# Nanobody design against a MerR family transcriptional regulator

The target is a MerR family transcriptional regulator from Bacillales.

Target sequence: MTYHFEIGWCSMRYRLCELPELLEIPRTTIRNWLTIFHEFIPTVHQGKSVFYDQHAVSVLKRIRFLREHLYSHSTIKEILLEEGYETVVITSVI

Starting nanobody, numbered sequentially along the chain: QVQLVESGGGLVQPGRSLRLSCAASGYSSSAYLDAWYRQAPGKQRELVASIHRSGYTGYADSVKGRFTISRDNGKNTVYLQMNSLKPEDTAVYYCNVDDSDYWGQGTQVTVSS

Predicted starting complex, target first:
């Protein structure tokens, strides 16, 4: 389920099945990126369901942009760090 | 107002080299991501090479090992070194700075015997 809120309300959340149309990226590609870039992509667990918030969507959009500009996966990780994207492992511990 | 001036193009024989330059003025130099594109007659503009402010580069498969993108941060200038030129490299070359909507006139590269 997705919904839109004004400033001060909760962020929209997406299921994996909603991401391909939202991002215009094939589902198999998104699944691959969720694995490769897991340290940059937070998940929200609610019961048995996994959701992706606006931060996750923004990271995936940035990965798409960098792939379109011909960067490898390993280089994209370095670029994301350089651009100031936080890792979820570091954020979770700290 | 941003002004982009591409230069260094010309008519060369296959196997020769050219070095393109792109000078940007009226633009605050963030150098976040700069790129070279090219457009042959009747074809869509295609990305050739990109360079991130961190120094990382990306290249289209068709030019890997032959072309090198670089930047002089002090001069706000982007370069494309093109070695081992082939007839299929014939195009108008355009630079783009910071993924902007600004485009210059481009510089013609023609590779022909």
């Amino acid at each position: 389920m997705t919904y839109h809120f004004e400033i001060g309300w909760c962020s929209m959340r997406y299921r994996l099945c909603e991401l391909p149309e939202l991002l215009e990226i094939p589902r198999t590609t998104i699944r691959n990126w969720l694995t490769i870039f897991h340290e940059f992509i937070p998940t929200v667990h609610q019961g048995k369901s996994v959701f992706y918030d606006q931060h996750a969507v923004s990271v995936l959009k940035r990965i798409r942009f960098l792939r379109e500009h011909l960067y490898s996966h390993s280089t994209i990780k370095e670029i994301l760090l350089e651009e100031g994207y936080e890792t979820v492992v570091i954020t979770s511990v700290i | 107002q941003v002004q982009l001036v591409e230069s260094g193009g010309g008519l060369v024989q296959p196997g020769r080299s050219l070095r393109l330059s792109c000078a940007a003025s009226g633009y605050s130099s963030s150098a976040y991501l700069d790129a070279w594109y090219r457009q042959a007659p009747g074809k869509q503009r295609e990305l050739v090479a990109s360079i991130h402010r961190s120094g990382y580069t990306g290249y289209a498969d068709s030019v890997k090992g032959r072309f090198t993108i670089s930047r002089d941060n002090g001069k706000n200038t982007v370069y494309l070194q093109m070695n081992s030129l082939k007839p299929e490299d014939t195009a108008v070359y355009y630079c783009n700075v910071d993924d902007s909507d600004y485009w210059g006139q481009g510089t013609q590269v023609t590779v022909s015997s």

All structures and outcomes here are computed predictions, and none has been measured in an experiment.

## Round 1: Asp99Ser

Q: The binder's Asp99, in CDR3, rests against the target's Phe65. Is Asp99Ser predicted to weaken the interaction?

A: No, the modelled interaction is essentially unaffected. Serine lies against the same ring, which suggests that this contact does not need a negative charge. The starting design remains the template, the best design so far on which each round builds.

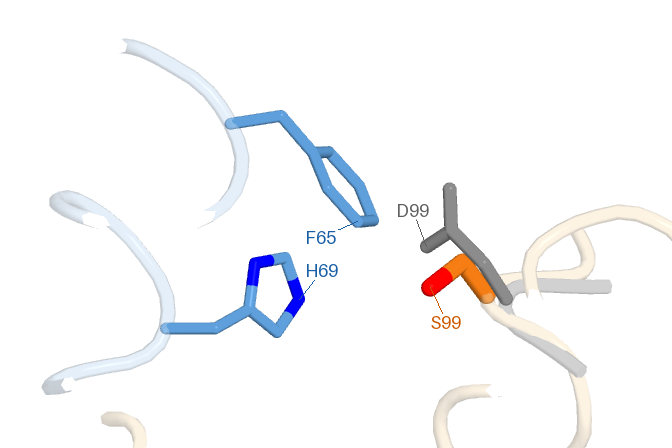
Asp99Ser beside the target's Phe65 and His69, with the old side chain gray, the new one orange and target residues blue. Throughout, dashed lines are the polar contacts of just the one model drawn; a bond that most other predictions lack is treated as absent in the text.

## Round 2: Leu33Phe

Q: The binder's Leu33, in CDR1, nestles among the target's Phe65, His69 and Tyr71. Would ordering Leu33Phe give us a better binder?

A: No, a far worse one is predicted, and leucine stays. The variant finds no reliable placement on the target, so there are no new contacts to read. A rigid ring may be hard to fit among three other rings.

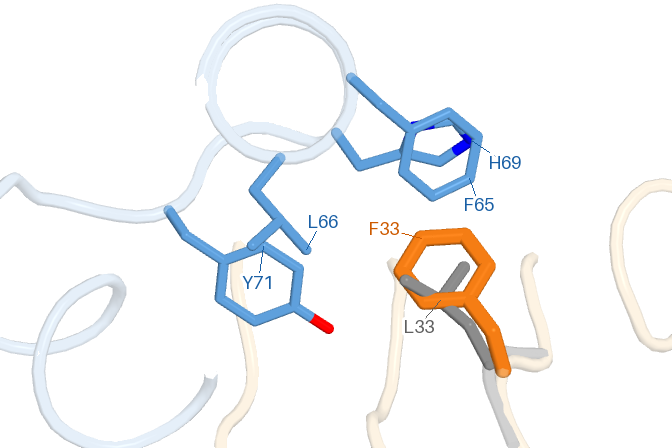
Leu33Phe overlaid on the template's pose, with the target's Phe65, Leu66, His69 and Tyr71.

## Round 3: Gly58Ala

Q: The binder's Gly58, in CDR2, only grazes the target's His69, Leu70 and Tyr71. True or false: Gly58Ala is predicted to make a weaker binder.

A: False, the predicted binding is stronger, and this variant becomes the template. Alanine packs against the target's loop residues Leu70 and Tyr71. Its methyl group probably fills space that glycine leaves empty. The gain comes even though the binder's Ser50 loses a hydrogen bond to Tyr71.

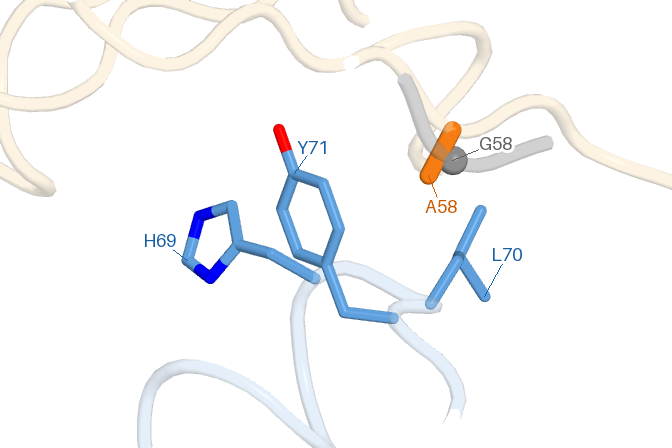
Gly58Ala with the target's His69, Leu70 and Tyr71.

## Round 4: Ser50Met

Q: The binder's Ser50, in CDR2, hydrogen-bonds to the backbone of the target's His69 and lies against Tyr71. If the Ser50Met variant were made, would it lose grip?

A: Yes, its predicted grip loosens greatly, so serine is kept. No dependable bound arrangement emerges. Methionine lacks the hydroxyl for that hydrogen bond, and it is probably too long for a spot so near the target's backbone.

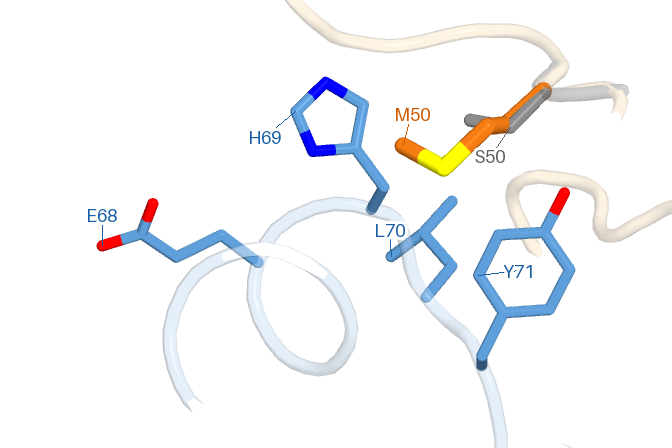
Ser50Met overlaid on the template's pose, with the target's Glu68, His69, Leu70 and Tyr71.

## Round 5: Ile51Val and Ala58Gly

Q: In the binder's CDR2, Ile51 brushes the target's Tyr71, while Ala58 sits against Leu70 and Tyr71. Do Ile51Val and Ala58Gly together weaken the interaction?

A: Yes, the computed interaction weakens, and neither replacement is kept. Val51 makes a backbone hydrogen bond to Tyr71 and the binder's Ser50 regains its bond to that residue. However, Gly58 hardly reaches the target, and the binder's framework Tyr37 loses a hydrogen bond to the target's His69. Round 3 makes the missing methyl the likely cause, though valine's share cannot be separated.

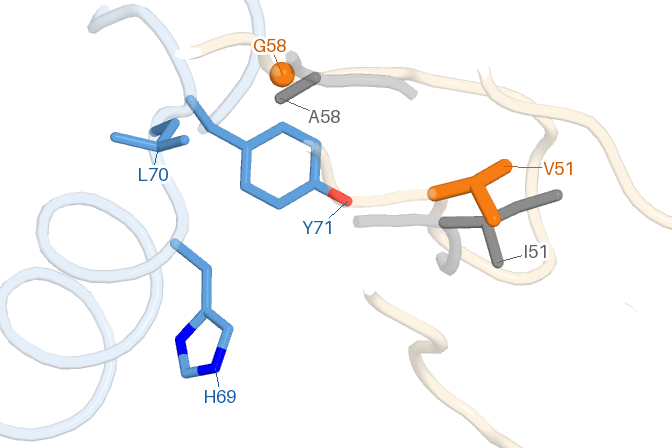
Ile51Val and Ala58Gly with the target's His69, Leu70 and Tyr71.

## Round 6: Leu33Tyr

Q: The binder's Leu33 still touches the target's Phe65, His69 and Tyr71. Would ordering Leu33Tyr give us a better binder?

A: No, it is predicted to be much worse, and the template stands. The modelled complex is too uncertain to show contacts. Tyrosine brings the bulk of phenylalanine plus a hydroxyl, so a similar problem of fit is plausible.

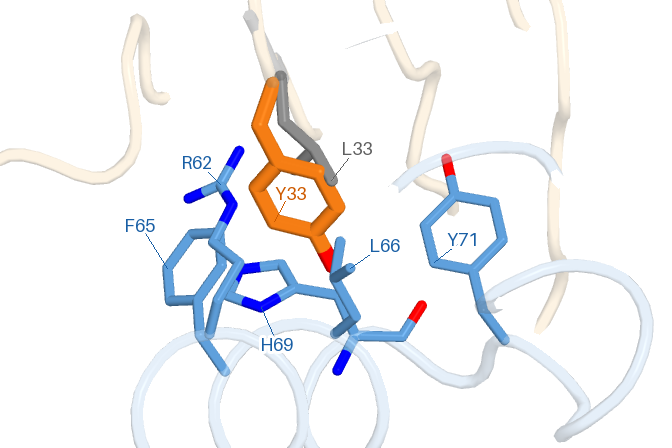
Leu33Tyr overlaid on the template's pose, with the target's Arg62, Phe65, Leu66, His69 and Tyr71.

## Round 7: Leu33Lys

Q: Lysine offers a flexible, charged chain where the binder's Leu33 meets the target's Phe65, His69 and Tyr71. True or false: Leu33Lys makes a weaker binder.

A: True, predicted binding is far weaker, and leucine remains. The variant has no convincing position on the target. Burying a positive charge here, not far from the target's Arg62, may cost more than flexibility can repay.

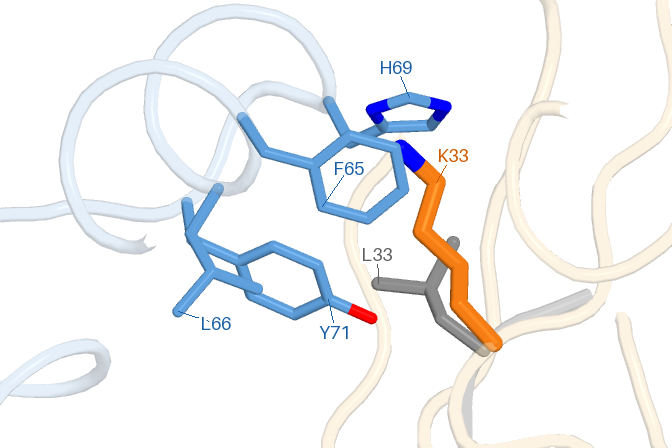
Leu33Lys overlaid on the template's pose, with the target's Phe65, Leu66, His69 and Tyr71.

## Round 8: Ala35Pro

Q: The binder's Ala35, at the end of CDR1, makes only glancing contact with the target's His69. If the Ala35Pro variant were made, would it lose grip?

A: Yes, its grip is expected to loosen sharply, so alanine stays. No trustworthy complex is predicted, and so light a contact cannot explain that. Proline restricts the backbone and removes an amide hydrogen, which may distort the strand supporting the binder's Leu33 and Tyr37.

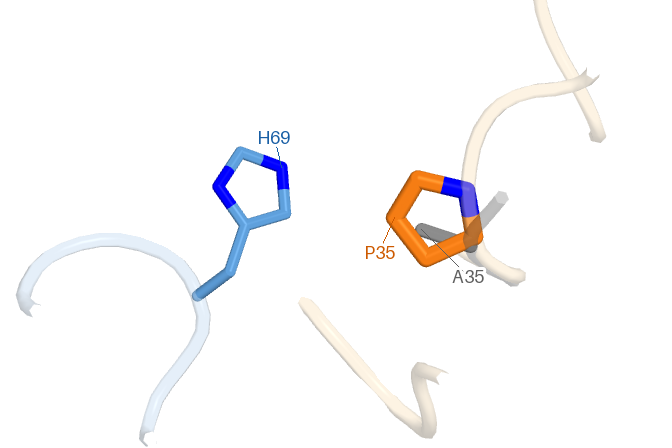
Ala35Pro overlaid on the template's pose, with the target's His69.

## Round 9: His52Tyr and Ser54Pro

Q: In CDR2, the binder's His52 packs against the target's Ile79 and Glu83, hydrogen-bonds to Glu83 and makes a backbone hydrogen bond with Tyr71. The binder's Ser54 touches the target's Glu82. Do His52Tyr and Ser54Pro weaken the interaction?

A: Yes, the predicted weakening is large, and both are dropped. Tyr52 keeps histidine's contacts, but Pro54 has no lasting contact with the target. Elsewhere on the binder, Ser50 gains contacts with the target's His69 and Tyr71, while Tyr32 leaves Glu83 and Tyr37 loses its bond to His69. A larger ring or a stiffer loop could be shifting the interface, and the pair does not tell us which.

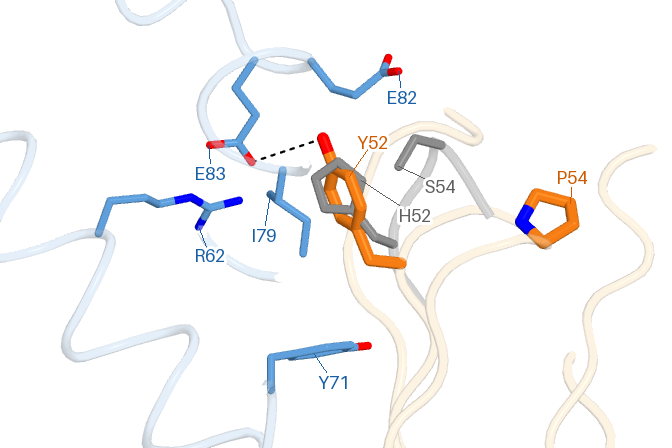
His52Tyr and Ser54Pro with the target's Arg62, Tyr71, Ile79, Glu82 and Glu83.

## Round 10: Tyr32Lys and Asp98Glu

Q: The binder's Tyr32, in CDR1, leans on the target's Glu83, and its Asp98, in CDR3, just reaches the target's Phe65. Would ordering Tyr32Lys with Asp98Glu give us a better binder?

A: Yes, a better binder is predicted, and both replacements enter the template. Glu98 forms a salt bridge with the target's Arg62 and packs against Phe65, presumably because its extra methylene extends its reach. Lys32 keeps the contact with Glu83, where a positive charge should be welcome, although no salt bridge appears. Neither replacement is tried alone, so the credit belongs to the pair.

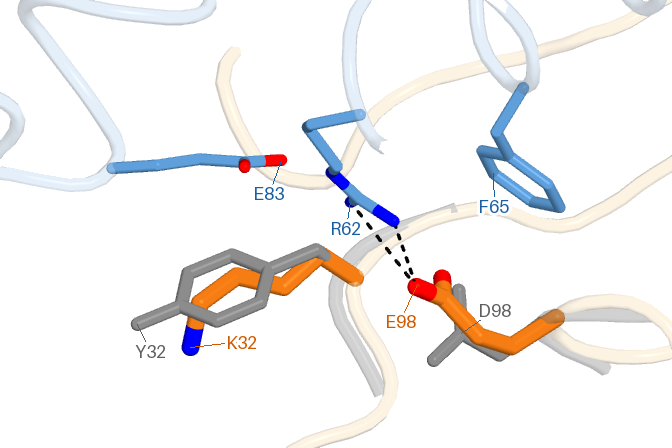
Tyr32Lys and Asp98Glu with the target's Arg62, Phe65 and Glu83.

## Round 11: Leu33Tyr

Q: With Lys32 and Glu98 in the binder, its Leu33 still contacts the target's Phe65, His69 and Tyr71. True or false: Leu33Tyr makes this template a weaker binder.

A: True, it is predicted to be far weaker and is set aside. This time contacts can be read: Tyr33 packs against Phe65 and His69 and hydrogen-bonds to His69, but no longer packs against Tyr71. The binder's Glu98 also comes off Phe65. Its Ile51 gains a backbone hydrogen bond to the target's Tyr71, and its Arg53 a salt bridge with Glu82. These additions apparently cannot repay the disturbed packing.

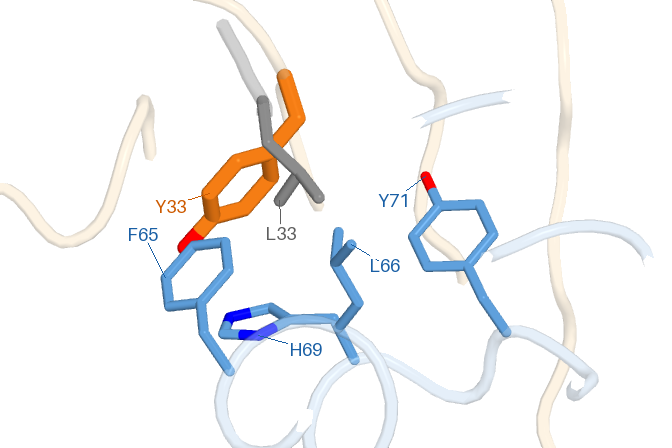
Leu33Tyr with the target's Phe65, Leu66, His69 and Tyr71.

## Round 12: Thr57Leu

Q: The binder's Thr57, in CDR2, skims the target's Tyr71. If the Thr57Leu variant were made, would it lose grip?

A: No, its modelled grip stays about the same, and the template keeps threonine. Leucine has equally little contact with Tyr71. Extra hydrophobic surface probably earns nothing unless it lands on the target.

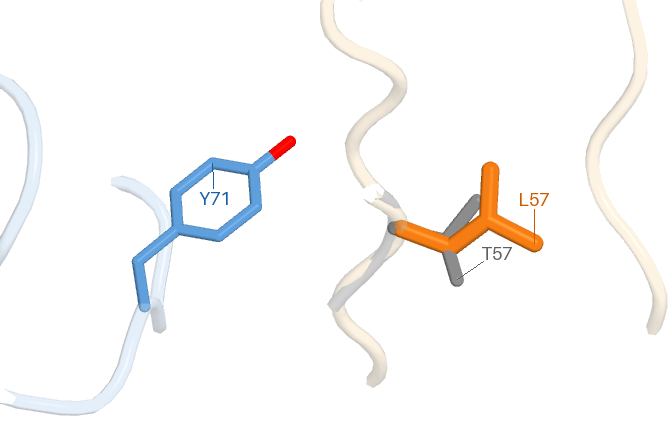
Thr57Leu with the target's Tyr71.

## Round 13: Leu33Phe and Asp99Arg

Q: The binder's Leu33 lies among the target's Phe65, His69 and Tyr71, and its Asp99 now only brushes Phe65. Do Leu33Phe and Asp99Arg weaken the interaction?

A: Yes, the predicted interaction is weaker, so neither is carried forward. Phe33 leaves His69 and spreads across the target's Arg62, Phe65, Leu66, Tyr71 and Ile79, while the binder's Ser50 gains contacts with His69 and Tyr71. Arg99 brings a positive charge close to the target's Arg62. Repulsion is a plausible cost, but phenylalanine alone fares badly in round 2, so arginine cannot simply take the blame.

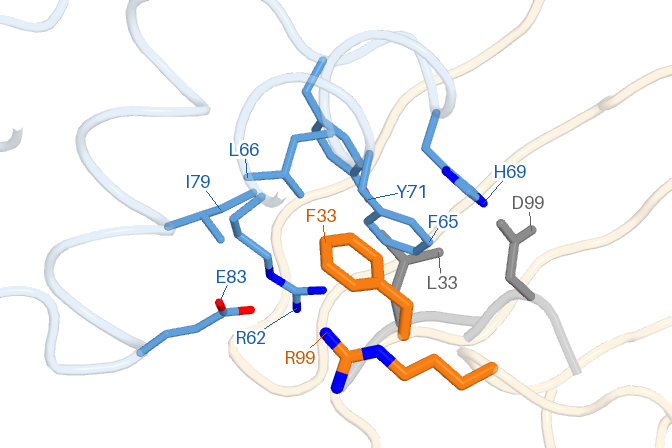
Leu33Phe and Asp99Arg with target residues including Arg62, Phe65, Leu66, His69, Tyr71 and Ile79.

## Round 14: Tyr59Phe

Q: The binder's Tyr59, in CDR2, has a faint contact with the target's Leu70. Would ordering Tyr59Phe give us a better binder?

A: No, an equivalent binder is predicted, and tyrosine stays. Phenylalanine touches Leu70 just as lightly, which suggests that the hydroxyl contributes little to the interface.

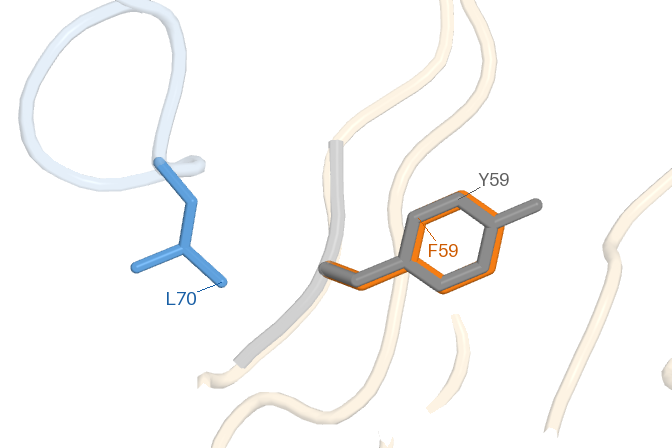
Tyr59Phe with the target's Leu70.

## Round 15: Leu33Gln

Q: Glutamine places a neutral amide where the binder's Leu33 meets the target's Phe65, His69 and Tyr71. True or false: Leu33Gln makes a weaker binder.

A: False; its predicted binding barely shifts, and the template retains leucine. Gln33 touches all three rings and adds a hydrogen bond to Tyr71. The binder's Ser50 gains packing against His69, and a backbone bond to Tyr71 appears at the binder's Ile51 as one disappears at its Tyr56. Taken with phenylalanine, tyrosine and lysine, this suggests that moderate size and neutrality matter more here than hydrophobicity.

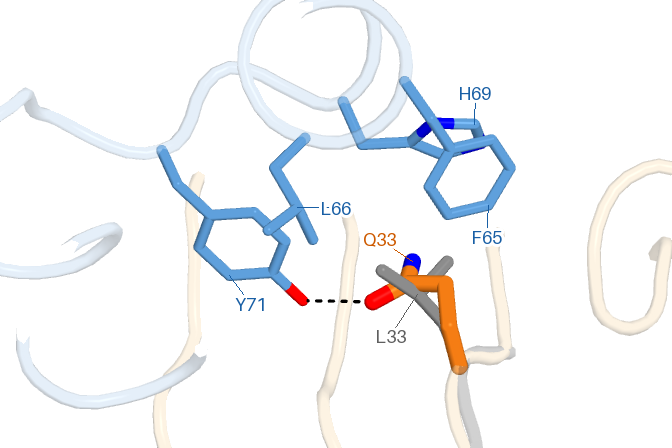
Leu33Gln with the target's Phe65, Leu66, His69 and Tyr71.

## Round 16: Tyr56Leu

Q: The binder's Tyr56, in CDR2, covers Thr75, Glu78 and Ile79 on a target helix and makes a backbone hydrogen bond to Tyr71. If the Tyr56Leu variant were made, would it lose grip?

A: No, its predicted grip tightens, and it becomes the template. Leucine keeps the backbone bond and the contacts with Thr75 and Glu78, giving up Ile79. The binder's Arg53 now packs against the target's Glu82 and forms a salt bridge with it. The smaller side chain may let the loop settle into that pairing, although round 11 shows that this bridge is no guarantee of a gain.

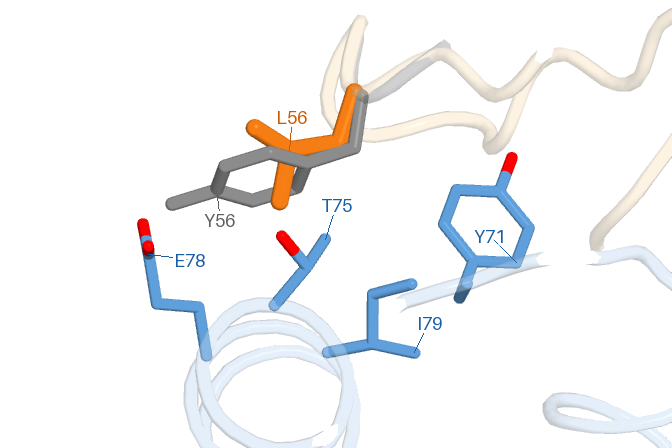
Tyr56Leu with the target's Tyr71, Thr75, Glu78 and Ile79.

## Round 17: Tyr59Leu

Q: The binder's Tyr59 still only grazes the target's Leu70. Does Tyr59Leu weaken the interaction?

A: No, the computed interaction is about the same, and the template is unchanged. Leucine also makes scant contact with Leu70, so this peripheral position seems to need neither the hydroxyl nor the ring.

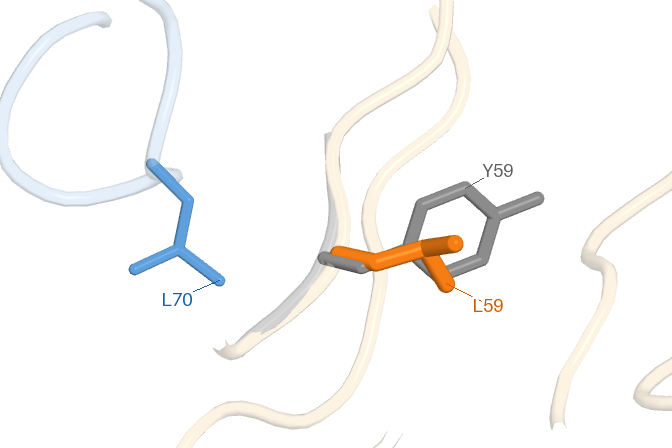
Tyr59Leu with the target's Leu70.

## What this target wants from a binder

The best design comes from round 16 and carries Tyr32Lys, Tyr56Leu, Gly58Ala and Asp98Glu. It is predicted to be a far better binder than the starting design, with a confidently modelled interface.

Final sequence: QVQLVESGGGLVQPGRSLRLSCAASGYSSSAKLDAWYRQAPGKQRELVASIHRSGLTAYADSVKGRFTISRDNGKNTVYLQMNSLKPEDTAVYYCNVEDSDYWGQGTQVTVSS

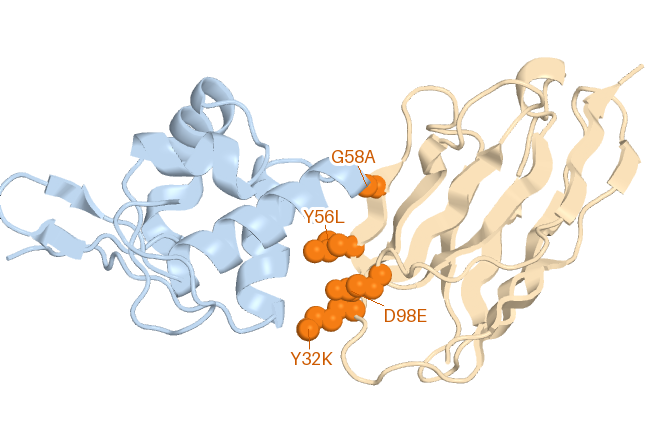
The final complex, with the target pale blue, the binder pale orange and side chains that differ from the start shown as orange spheres.

The predictions favor a close fit around the target's Phe65, His69, Leu70 and Tyr71. On the binder, that means a medium-sized neutral residue at 33, either leucine or glutamine, a small hydrogen-bonding serine at 50 and an alanine methyl at 58. The framework helps too, with Tyr37 bonding to the target's His69 and Leu47 resting on His69 and Leu70.

Around this center, the favored design matches the target's charges. The binder's Glu98 pairs with Arg62, its Arg53 and Ser54 meet Glu82, and its Lys32 and His52 meet Glu83. Leucine is preferred to tyrosine at binder position 56, against the target's Thr75 and Glu78. Binder positions 57 and 59 tolerate the replacements tried, and 99 accepts serine.

The predictions argue against aromatic rings or lysine at binder position 33, methionine at 50 and proline at 35. With less certainty, because they appear only in pairs, they also discourage tyrosine at 52 with proline at 54, and arginine at 99 beside the target's Arg62. Throughout, they favor side chains that fit the existing packing, and extra hydrogen bonds do not make up for disturbing it.